Substitutions in a minibinder for a DUF192 protein

The target is a DUF192 domain-containing protein from Pseudomonadota, possibly a single domain of it: MRGGRVHFFDGARRVAGLAAQRTETLLERSRGLLGRDPLAAGDGLLITPCNAVHTFGMGYPIDLVYVARDRRVRKIVSGLRPRRLSWCPGAHAVLELAAGAAARLQLNEGLRMEWCDHA

The starting binder is: DKELKKKIKKVRKINFILKKILFKIYLKLMKKNKGDGKLQEKIFDLYIILFFTLHNIANYIITELIDKHNGEPPLF

Folding the sequences together gives this model.
């Protein structure tokens, strides 16, 4: 895992941002949030490369933000419940958030997502 | 490009074979435990977890092959 921040842009304007962890290994990508505490409301998990998510083995819902290789948000899934499947064939990455966070941050399809490592 | 396509095709073929083996094991376990709905539900959940693990492994390997071929860093 590598710590950093995710920022969302509408053109040149930054419209949202949050602290996040980013996956670096095959095992981290496969595990996701399994066996971890729920995300805090202001935190995210960026899984990359990734285009499909399951919530089997989880005890709480999450929000998903799928991002394509052009860094644009392609699909947002709100409140994905446990024991569900989600797939976005055009995605390169998925940002997992606490349930309700995508709405709170007012995220929408078409925003550009950027990642910044912690210094 | 031709060598890259060969490698990607091989990774996808191996992943498909592994997914087939996983499904066959799943079916055997479901048959063996006919009448035990609680255990069958756990077997299904484990099957889904392992299926997605295989998917993510193949996707990672293919992404690494493409990045190495192009000499490009990961997108994120």
């Amino acid at each position: 895992m590598r710590g950093g921040r995710v920022h969302f842009f509408d053109g040149a304007r930054r419209v949202a941002g949050l602290a996040a962890q980013r996956t670096e290994t095959l095992l981290e990508r496969s595990r996701g949030l399994l066996g971890r505490d729920p995300l805090a409301a202001g935190d995210g998990l960026l899984i990359t490369p990734c285009n499909a998510v399951h919530t089997f083995g989880m005890g709480y819902p999450i929000d998903l933000v799928y991002v394509a290789r052009d860094r644009r948000v392609r699909k947002i899934v709100s409140g994905l419940r446990p024991r569900r499947l989600s797939w976005c064939p055009g995605a390169h990455a998925v940002l997992e958030l606490a349930a309700g966070a995508a709405a709170r941050l007012q995220l929408n399809e078409g925003l550009r997502m950027e990642w910044c490592d912690h210094a | 490009d031709k060598e890259l396509k060969k490698k990607i095709k091989k990774v996808r073929k191996i992943n498909f074979i592994l997914k087939k083996i996983l499904f066959k094991i799943y079916l055997k376990l479901m048959k063996k435990n006919k009448g035990d709905g609680k255990l069958q539900e756990k077997i299904f959940d484990l099957y889904i977890i392992l299926f997605f693990t295989l998917h993510n492994i193949a996707n990672y390997i293919i992404t690494e092959l493409i990045d190495k071929h192009n000499g490009e860093p990961p997108l994120f």

All structures and effects on binding here are a model's informed guesses, not measurements.

Q: Assuming the binder were built with glutamine in place of Thr63 and valine in place of Leu75, would it beat the starting design?

A: Most likely, yes: predicted binding improves, and this becomes the baseline, the design each round builds on until another beats it. Thr63, in the binder's second helix, packs on target Pro49. The longer glutamine also reaches target Arg69 and His92, forming hydrogen bonds that plausibly help. Val75, in the binder's tail loop, keeps leucine's backbone hydrogen bond to target Arg71.

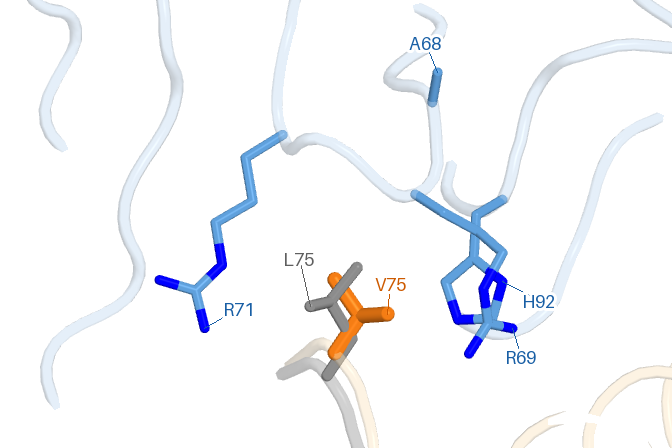
Valine in place of Leu75 near target Arg69, Arg71 and His92, with the old side chain gray, the new one orange and the target blue. Here and below, any dashes link polar atoms that lie close in one sampled model; some don't hold up in repeat predictions, and the text doesn't count them.

Q: Should glutamine in place of Tyr60, with aspartate in place of Pro74, be considered a downgrade from the baseline?

A: Yes, a predicted downgrade. Gln60 adds a hydrogen bond to target Arg29, and Asp74 a salt bridge to target Arg22, but binder Phe76 loses target Leu46. Removing the rigid proline may unsettle the tail.

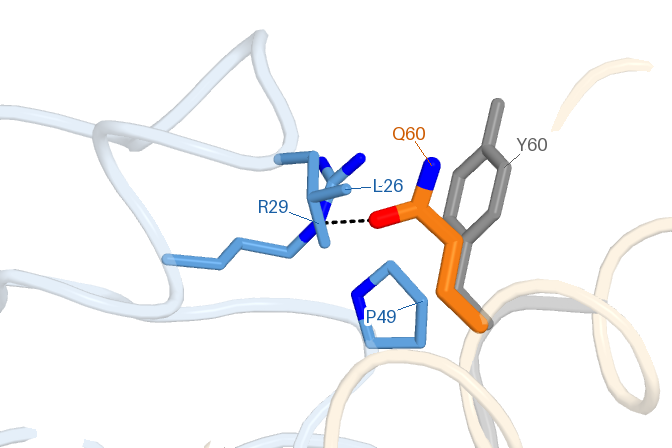
Glutamine in place of Tyr60, near target Leu26, Arg29 and Pro49.

Q: Does glutamine in place of Tyr60, with valine in place of Phe76, compromise recognition of the target?

A: Yes, modelled recognition suffers. Phe76, at the binder's tip, fills a largely hydrophobic pocket that includes target Leu46, Val67, Ala93 and Met113. Valine reaches only Ala93 and is probably too small. Gln60 again bonds to target Arg29 but lets go of Pro49, so it may share the blame.

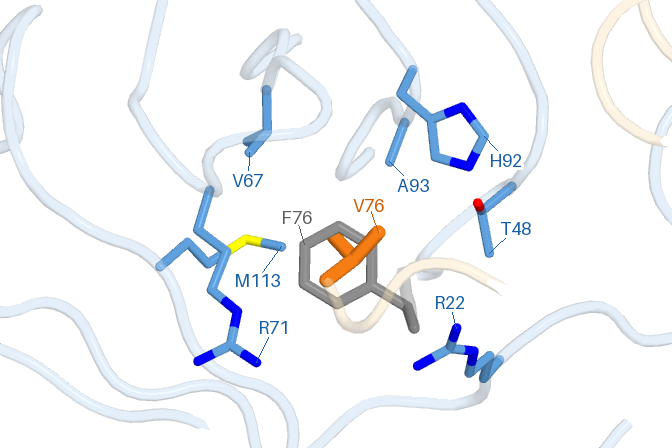
Valine in place of Phe76, near target Val67, Ala93 and Met113.

Q: Is alanine in place of Ile66, with leucine in place of Phe76, likely to make the binder stickier?

A: No, it is predicted to be far less sticky, and the model cannot place it reliably on the target. Leucine may fit the pocket poorly. Ile66 only grazes target Arg69, but it might support the binder's own structure.

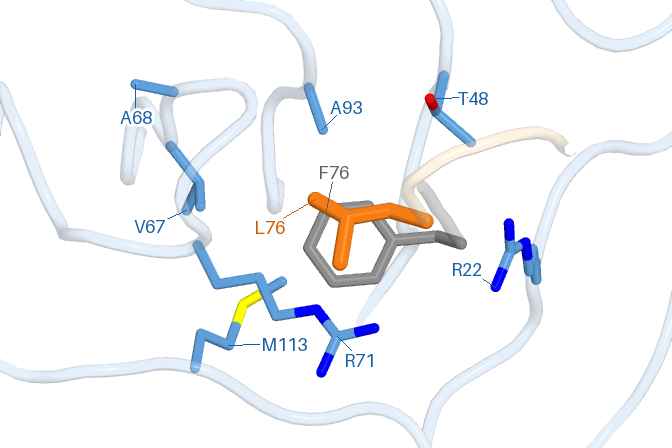
Leucine in place of Phe76, near target Val67, Ala93 and Met113.

Q: True or false: glutamate in place of Ile48, with aspartate in place of Glu72, strengthens binding.

A: False; predicted binding is much weaker, again without a trustworthy bound structure. Ile48 packs on target Phe56, and burying a charge against that ring is probably costly. The substitution at binder Glu72, which only brushes target Arg69, is chemically milder.

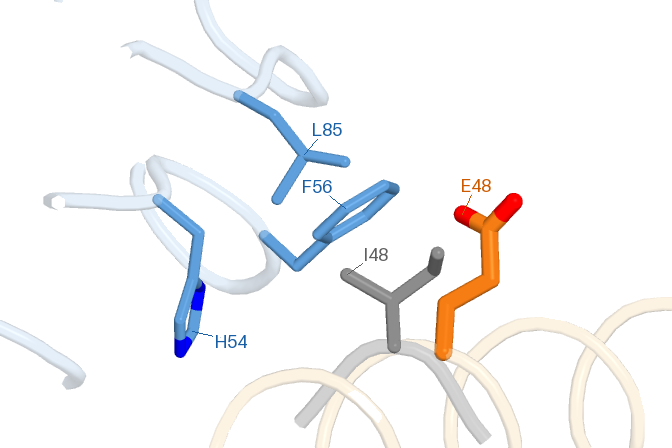
Glutamate in place of Ile48, near target His54, Phe56 and Leu85.

Q: With tyrosine in place of Glu41, histidine in place of Phe44 and phenylalanine in place of Glu72, would the binder beat the baseline?

A: Probably not; it is expected to fall far short. Tyr41 trades a salt bridge with target Arg83 for a hydrogen bond, and His44 largely gives up packing on target Phe56. Both could weaken this end of the helix. Phe72 still only skims target Arg69, and binder His55 loses its hydrogen bond to target Asn51.

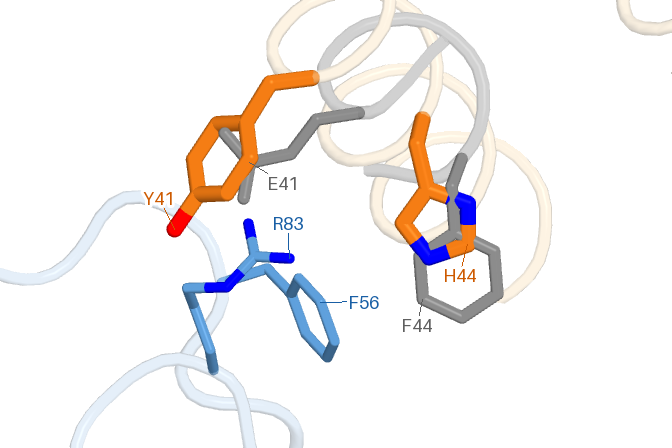
Tyrosine in place of Glu41 and histidine in place of Phe44, near target Phe56 and Arg83.

Q: We would like to know whether tyrosine in place of Phe44, with histidine in place of Val75, counts as a downgrade.

A: Yes, the model marks it down. Tyr44 keeps the packing on target Phe56. His75, however, loses target His92 and the backbone hydrogen bond to Arg71, while binder Phe76 slips off target Leu46. A poorly seated tail seems the likelier cause.

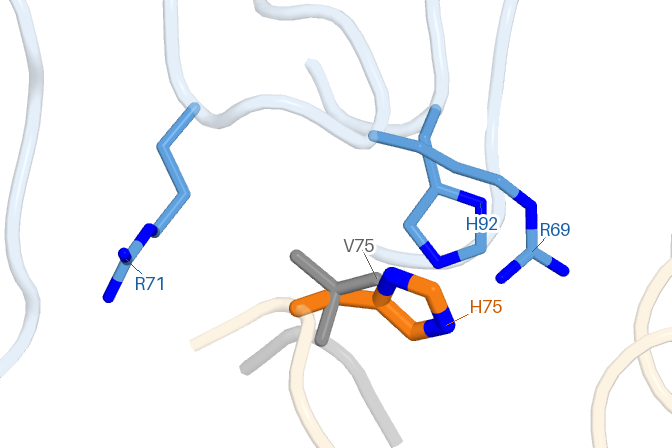
Histidine in place of Val75, near target Arg69, Arg71 and His92.

Q: Does glutamate in place of Asp67, with glutamine in place of Glu72, compromise recognition?

A: Yes, predicted recognition declines. Asp67 forms a salt bridge with target Arg69, which the longer glutamate misses despite its identical charge. Gln72 stays marginal but removes a negative charge near the same arginine. Reach seems to matter here along with charge.

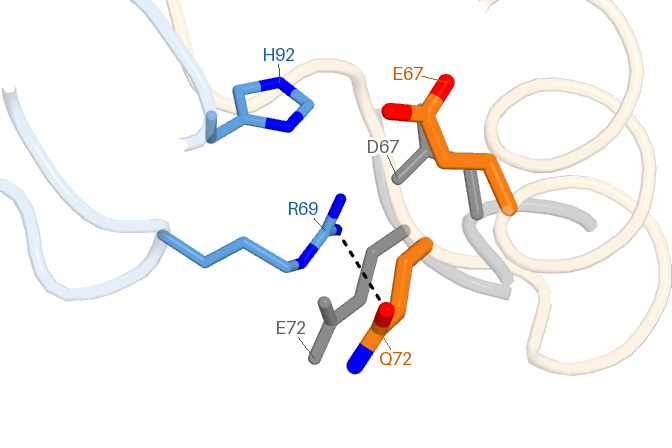
Glutamate in place of Asp67 and glutamine in place of Glu72, near target Arg69 and His92.

Q: Are tyrosine in place of His55, phenylalanine in place of Asn59 and glutamine in place of Tyr60 likely to make the binder stickier?

A: Yes, stickier by prediction, and all three enter the baseline. Tyr55 keeps the hydrogen bond to target Asn51, adds one to Trp87 and packs on Asn51 and Ala52. Phe59 lies against target Pro49, Cys50 and Asn51, which asparagine hardly reached. Gln60 bonds to target Arg29, as it did in two losing rounds, so the new rings are the likelier source of the gain.

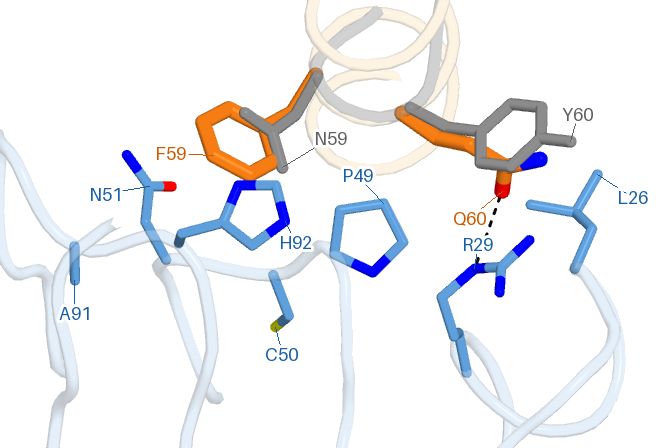
Glutamine in place of Tyr60 and phenylalanine in place of Asn59, near target Arg29, Pro49, Cys50 and Asn51.

Q: True or false: glutamate in place of Lys5, with glutamine in place of Asn56, strengthens binding.

A: False; computed binding is essentially unchanged, and the baseline stands. Position 5, in the binder's first helix, has no lasting contact with the target either way. Gln56 brushes more of the target than asparagine, including Arg29 and Ser30, but grips nothing firmly.

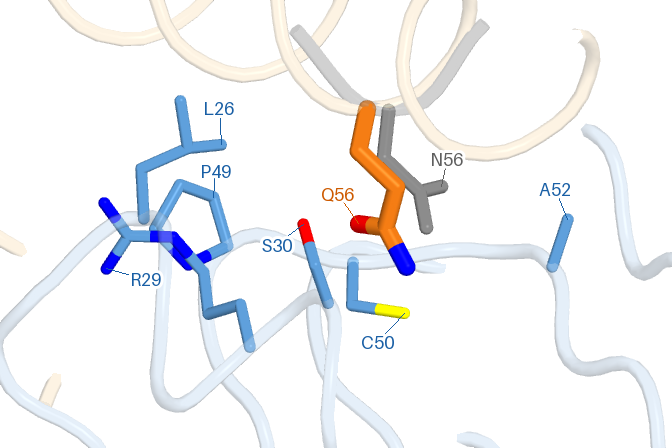
Glutamine in place of Asn56, near target Arg29, Ser30, Cys50 and Ala52.

Q: Would a variant with tyrosine in place of Asp45, valine in place of Phe59 and lysine in place of Gln60 outdo the baseline?

A: Probably not; its predicted binding is far weaker. Tyr45 gains some packing but forfeits the salt bridge with target Arg83. Val59 keeps target Pro49 while losing Cys50 and Asn51. Lys60 replaces the hydrogen bond to target Arg29 with a positive charge beside it, which should repel. Any of these could contribute.

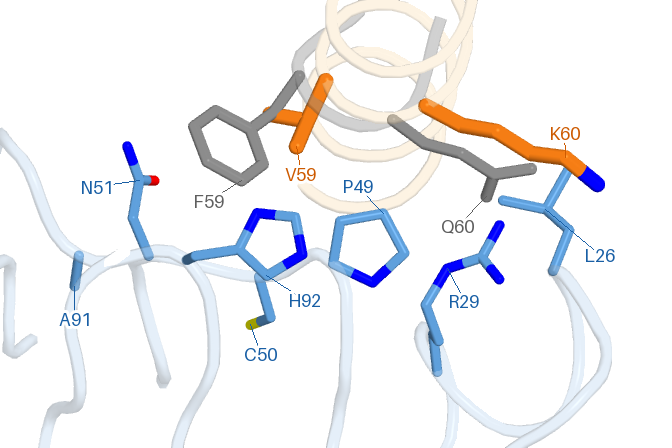
Valine in place of Phe59 and lysine in place of Gln60, near target Arg29, Pro49, Cys50 and Asn51.

Q: Do aspartate in place of Asn56, leucine in place of Gln60 and methionine in place of Phe76 amount to a downgrade?

A: No, the model sees a lateral move, and the baseline stays. Asp56 gains a salt bridge with target Arg29, while Leu60 packs on that arginine without a hydrogen bond. Met76 sits only loosely in the pocket, and binder Val75 loses its backbone bond to target Arg71. The salt bridge may offset these losses.

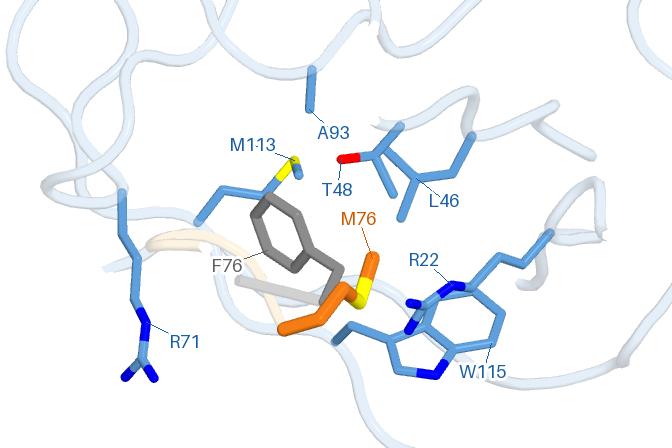
Methionine in place of Phe76, near target Arg22, Leu46, Thr48 and Trp115.

Q: Does glutamate in place of Phe59, with isoleucine in place of Gln63, compromise recognition?

A: Yes, severely, according to the prediction. Glu59 abandons the surface that phenylalanine covered. Ile63 still packs on target Pro49, but its nonpolar side chain cannot hydrogen bond to Arg69 or His92. A new salt bridge from binder Glu72 to target Arg69 apparently cannot compensate.

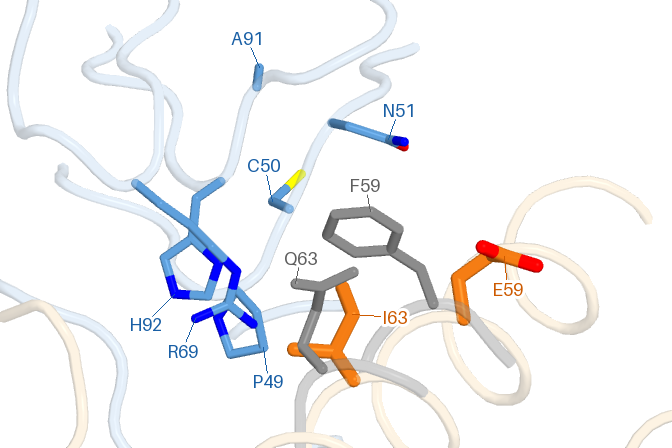
Isoleucine in place of Gln63 and glutamate in place of Phe59, near target Pro49, Asn51, Arg69 and His92.

Q: Is valine in place of Phe52, with glutamine in place of Asn56, likely to make the binder stickier?

A: Yes, it is modelled as stickier and becomes the baseline. Phe52 packs on target Ala52, Val53, His54 and Leu85; valine keeps only His54. However, Gln56 now hydrogen bonds to the backbone of target Ala52, and binder Ile48 reaches target Leu85. Since Gln56 brought no gain with Phe52 present, the smaller valine may let its neighbours settle closer.

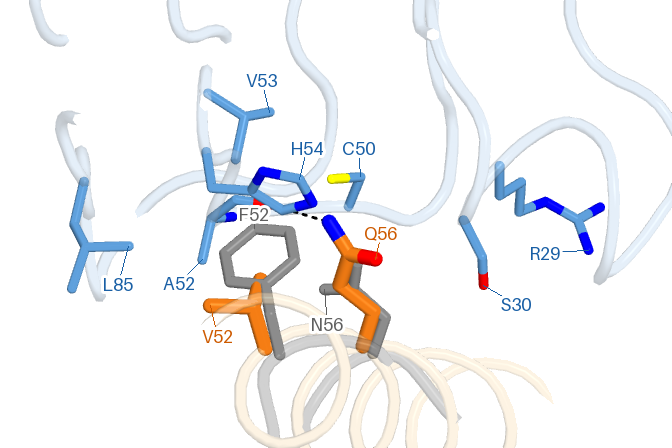
Valine in place of Phe52 and glutamine in place of Asn56, near target Ala52, Val53, His54 and Leu85.

Q: True or false: tyrosine in place of Ile57, with methionine in place of Phe59, strengthens binding.

A: False; predicted binding drops sharply. Tyr57 keeps target Leu26 and adds a hydrogen bond to Ser30, while Met59 retains most of phenylalanine's contacts but loses target His92. Binder Gln60 and Gln63 also lose hydrogen bonds to target Arg29, Arg69 and His92. Despite fresh contacts elsewhere, the helix may sit less well.

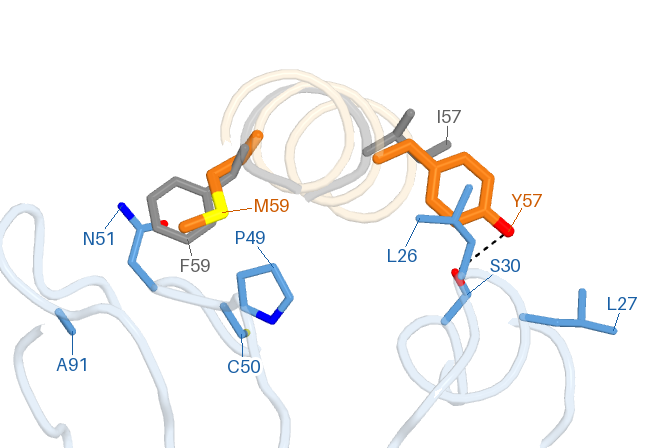
Methionine in place of Phe59 and tyrosine in place of Ile57, near target Leu26, Ser30, Pro49 and Asn51.

Q: Assuming leucine in place of Ile57 and tyrosine in place of Gln63, would the binder beat the baseline?

A: Probably not; it is predicted to fall far short. Leu57 packs on target Leu26 as isoleucine does. Tyr63 packs on target Pro49, Arg69 and His92 but makes none of glutamine's hydrogen bonds, which is the likelier problem. Binder Phe76 also loses its backbone bond to target Arg22, and Glu72 pairing with target Arg69 again brings no rescue.

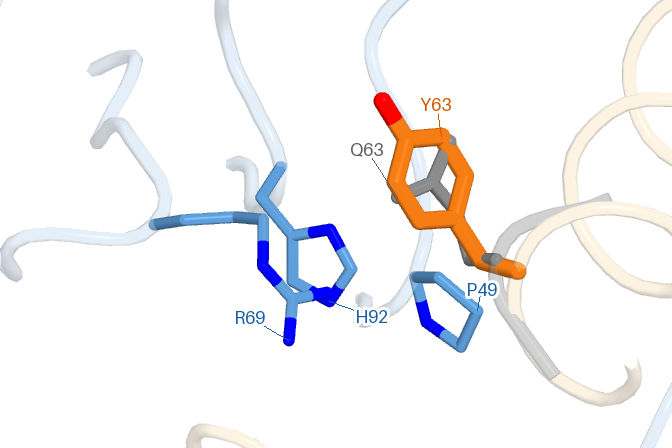
Tyrosine in place of Gln63, near target Pro49, Arg69 and His92.

The best design carries Val52, Tyr55, Gln56, Phe59, Gln60, Gln63 and Val75. Its modelled interface is confident, and it is predicted to bind far better than the start: DKELKKKIKKVRKINFILKKILFKIYLKLMKKNKGDGKLQEKIFDLYIILFVTLYQIAFQIIQELIDKHNGEPPVF

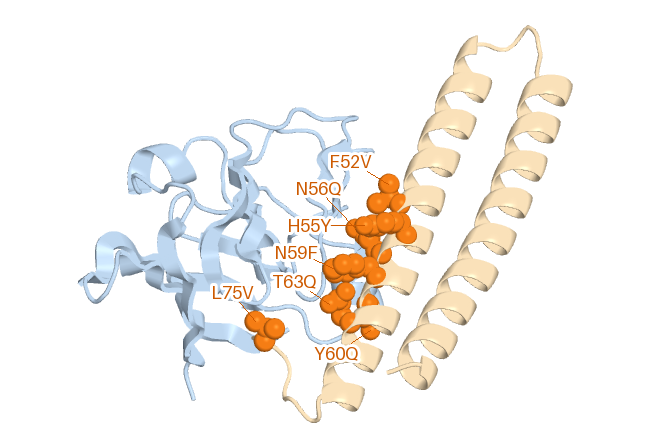
The final complex, with the target pale blue, the binder pale orange and the side chains that differ from the start as orange spheres.

Because substitutions always come in groups, advice on single positions is inferred. Early in the binder's second helix, the predictions favor hydrophobic Phe44, Ile48 and Ile49 around target Phe56, and acidic residues at 41 and 45 near target Arg83. In the middle, they favor small Val52 paired with Gln56, Ile57 against target Leu26, and aromatic Tyr55 and Phe59 over the target stretch from Pro49 to Ala52. Binder Gln60 suits target Arg29, though tyrosine and leucine also appear workable. Further along, they favor Gln63 hydrogen bonding to target Arg69 and His92, and the short Asp67 pairing with that arginine. In the tail, they favor Pro74, a compact Val75 and pocket-filling Phe76, although methionine at 76 is tolerated in one combination.

The predictions disfavor a charge at binder position 48, a positive charge facing target Arg29, loss of the ring at 59 or of the hydrogen bonds at 63, and valine or leucine at 76. An added contact seems to help little when these anchors are disturbed.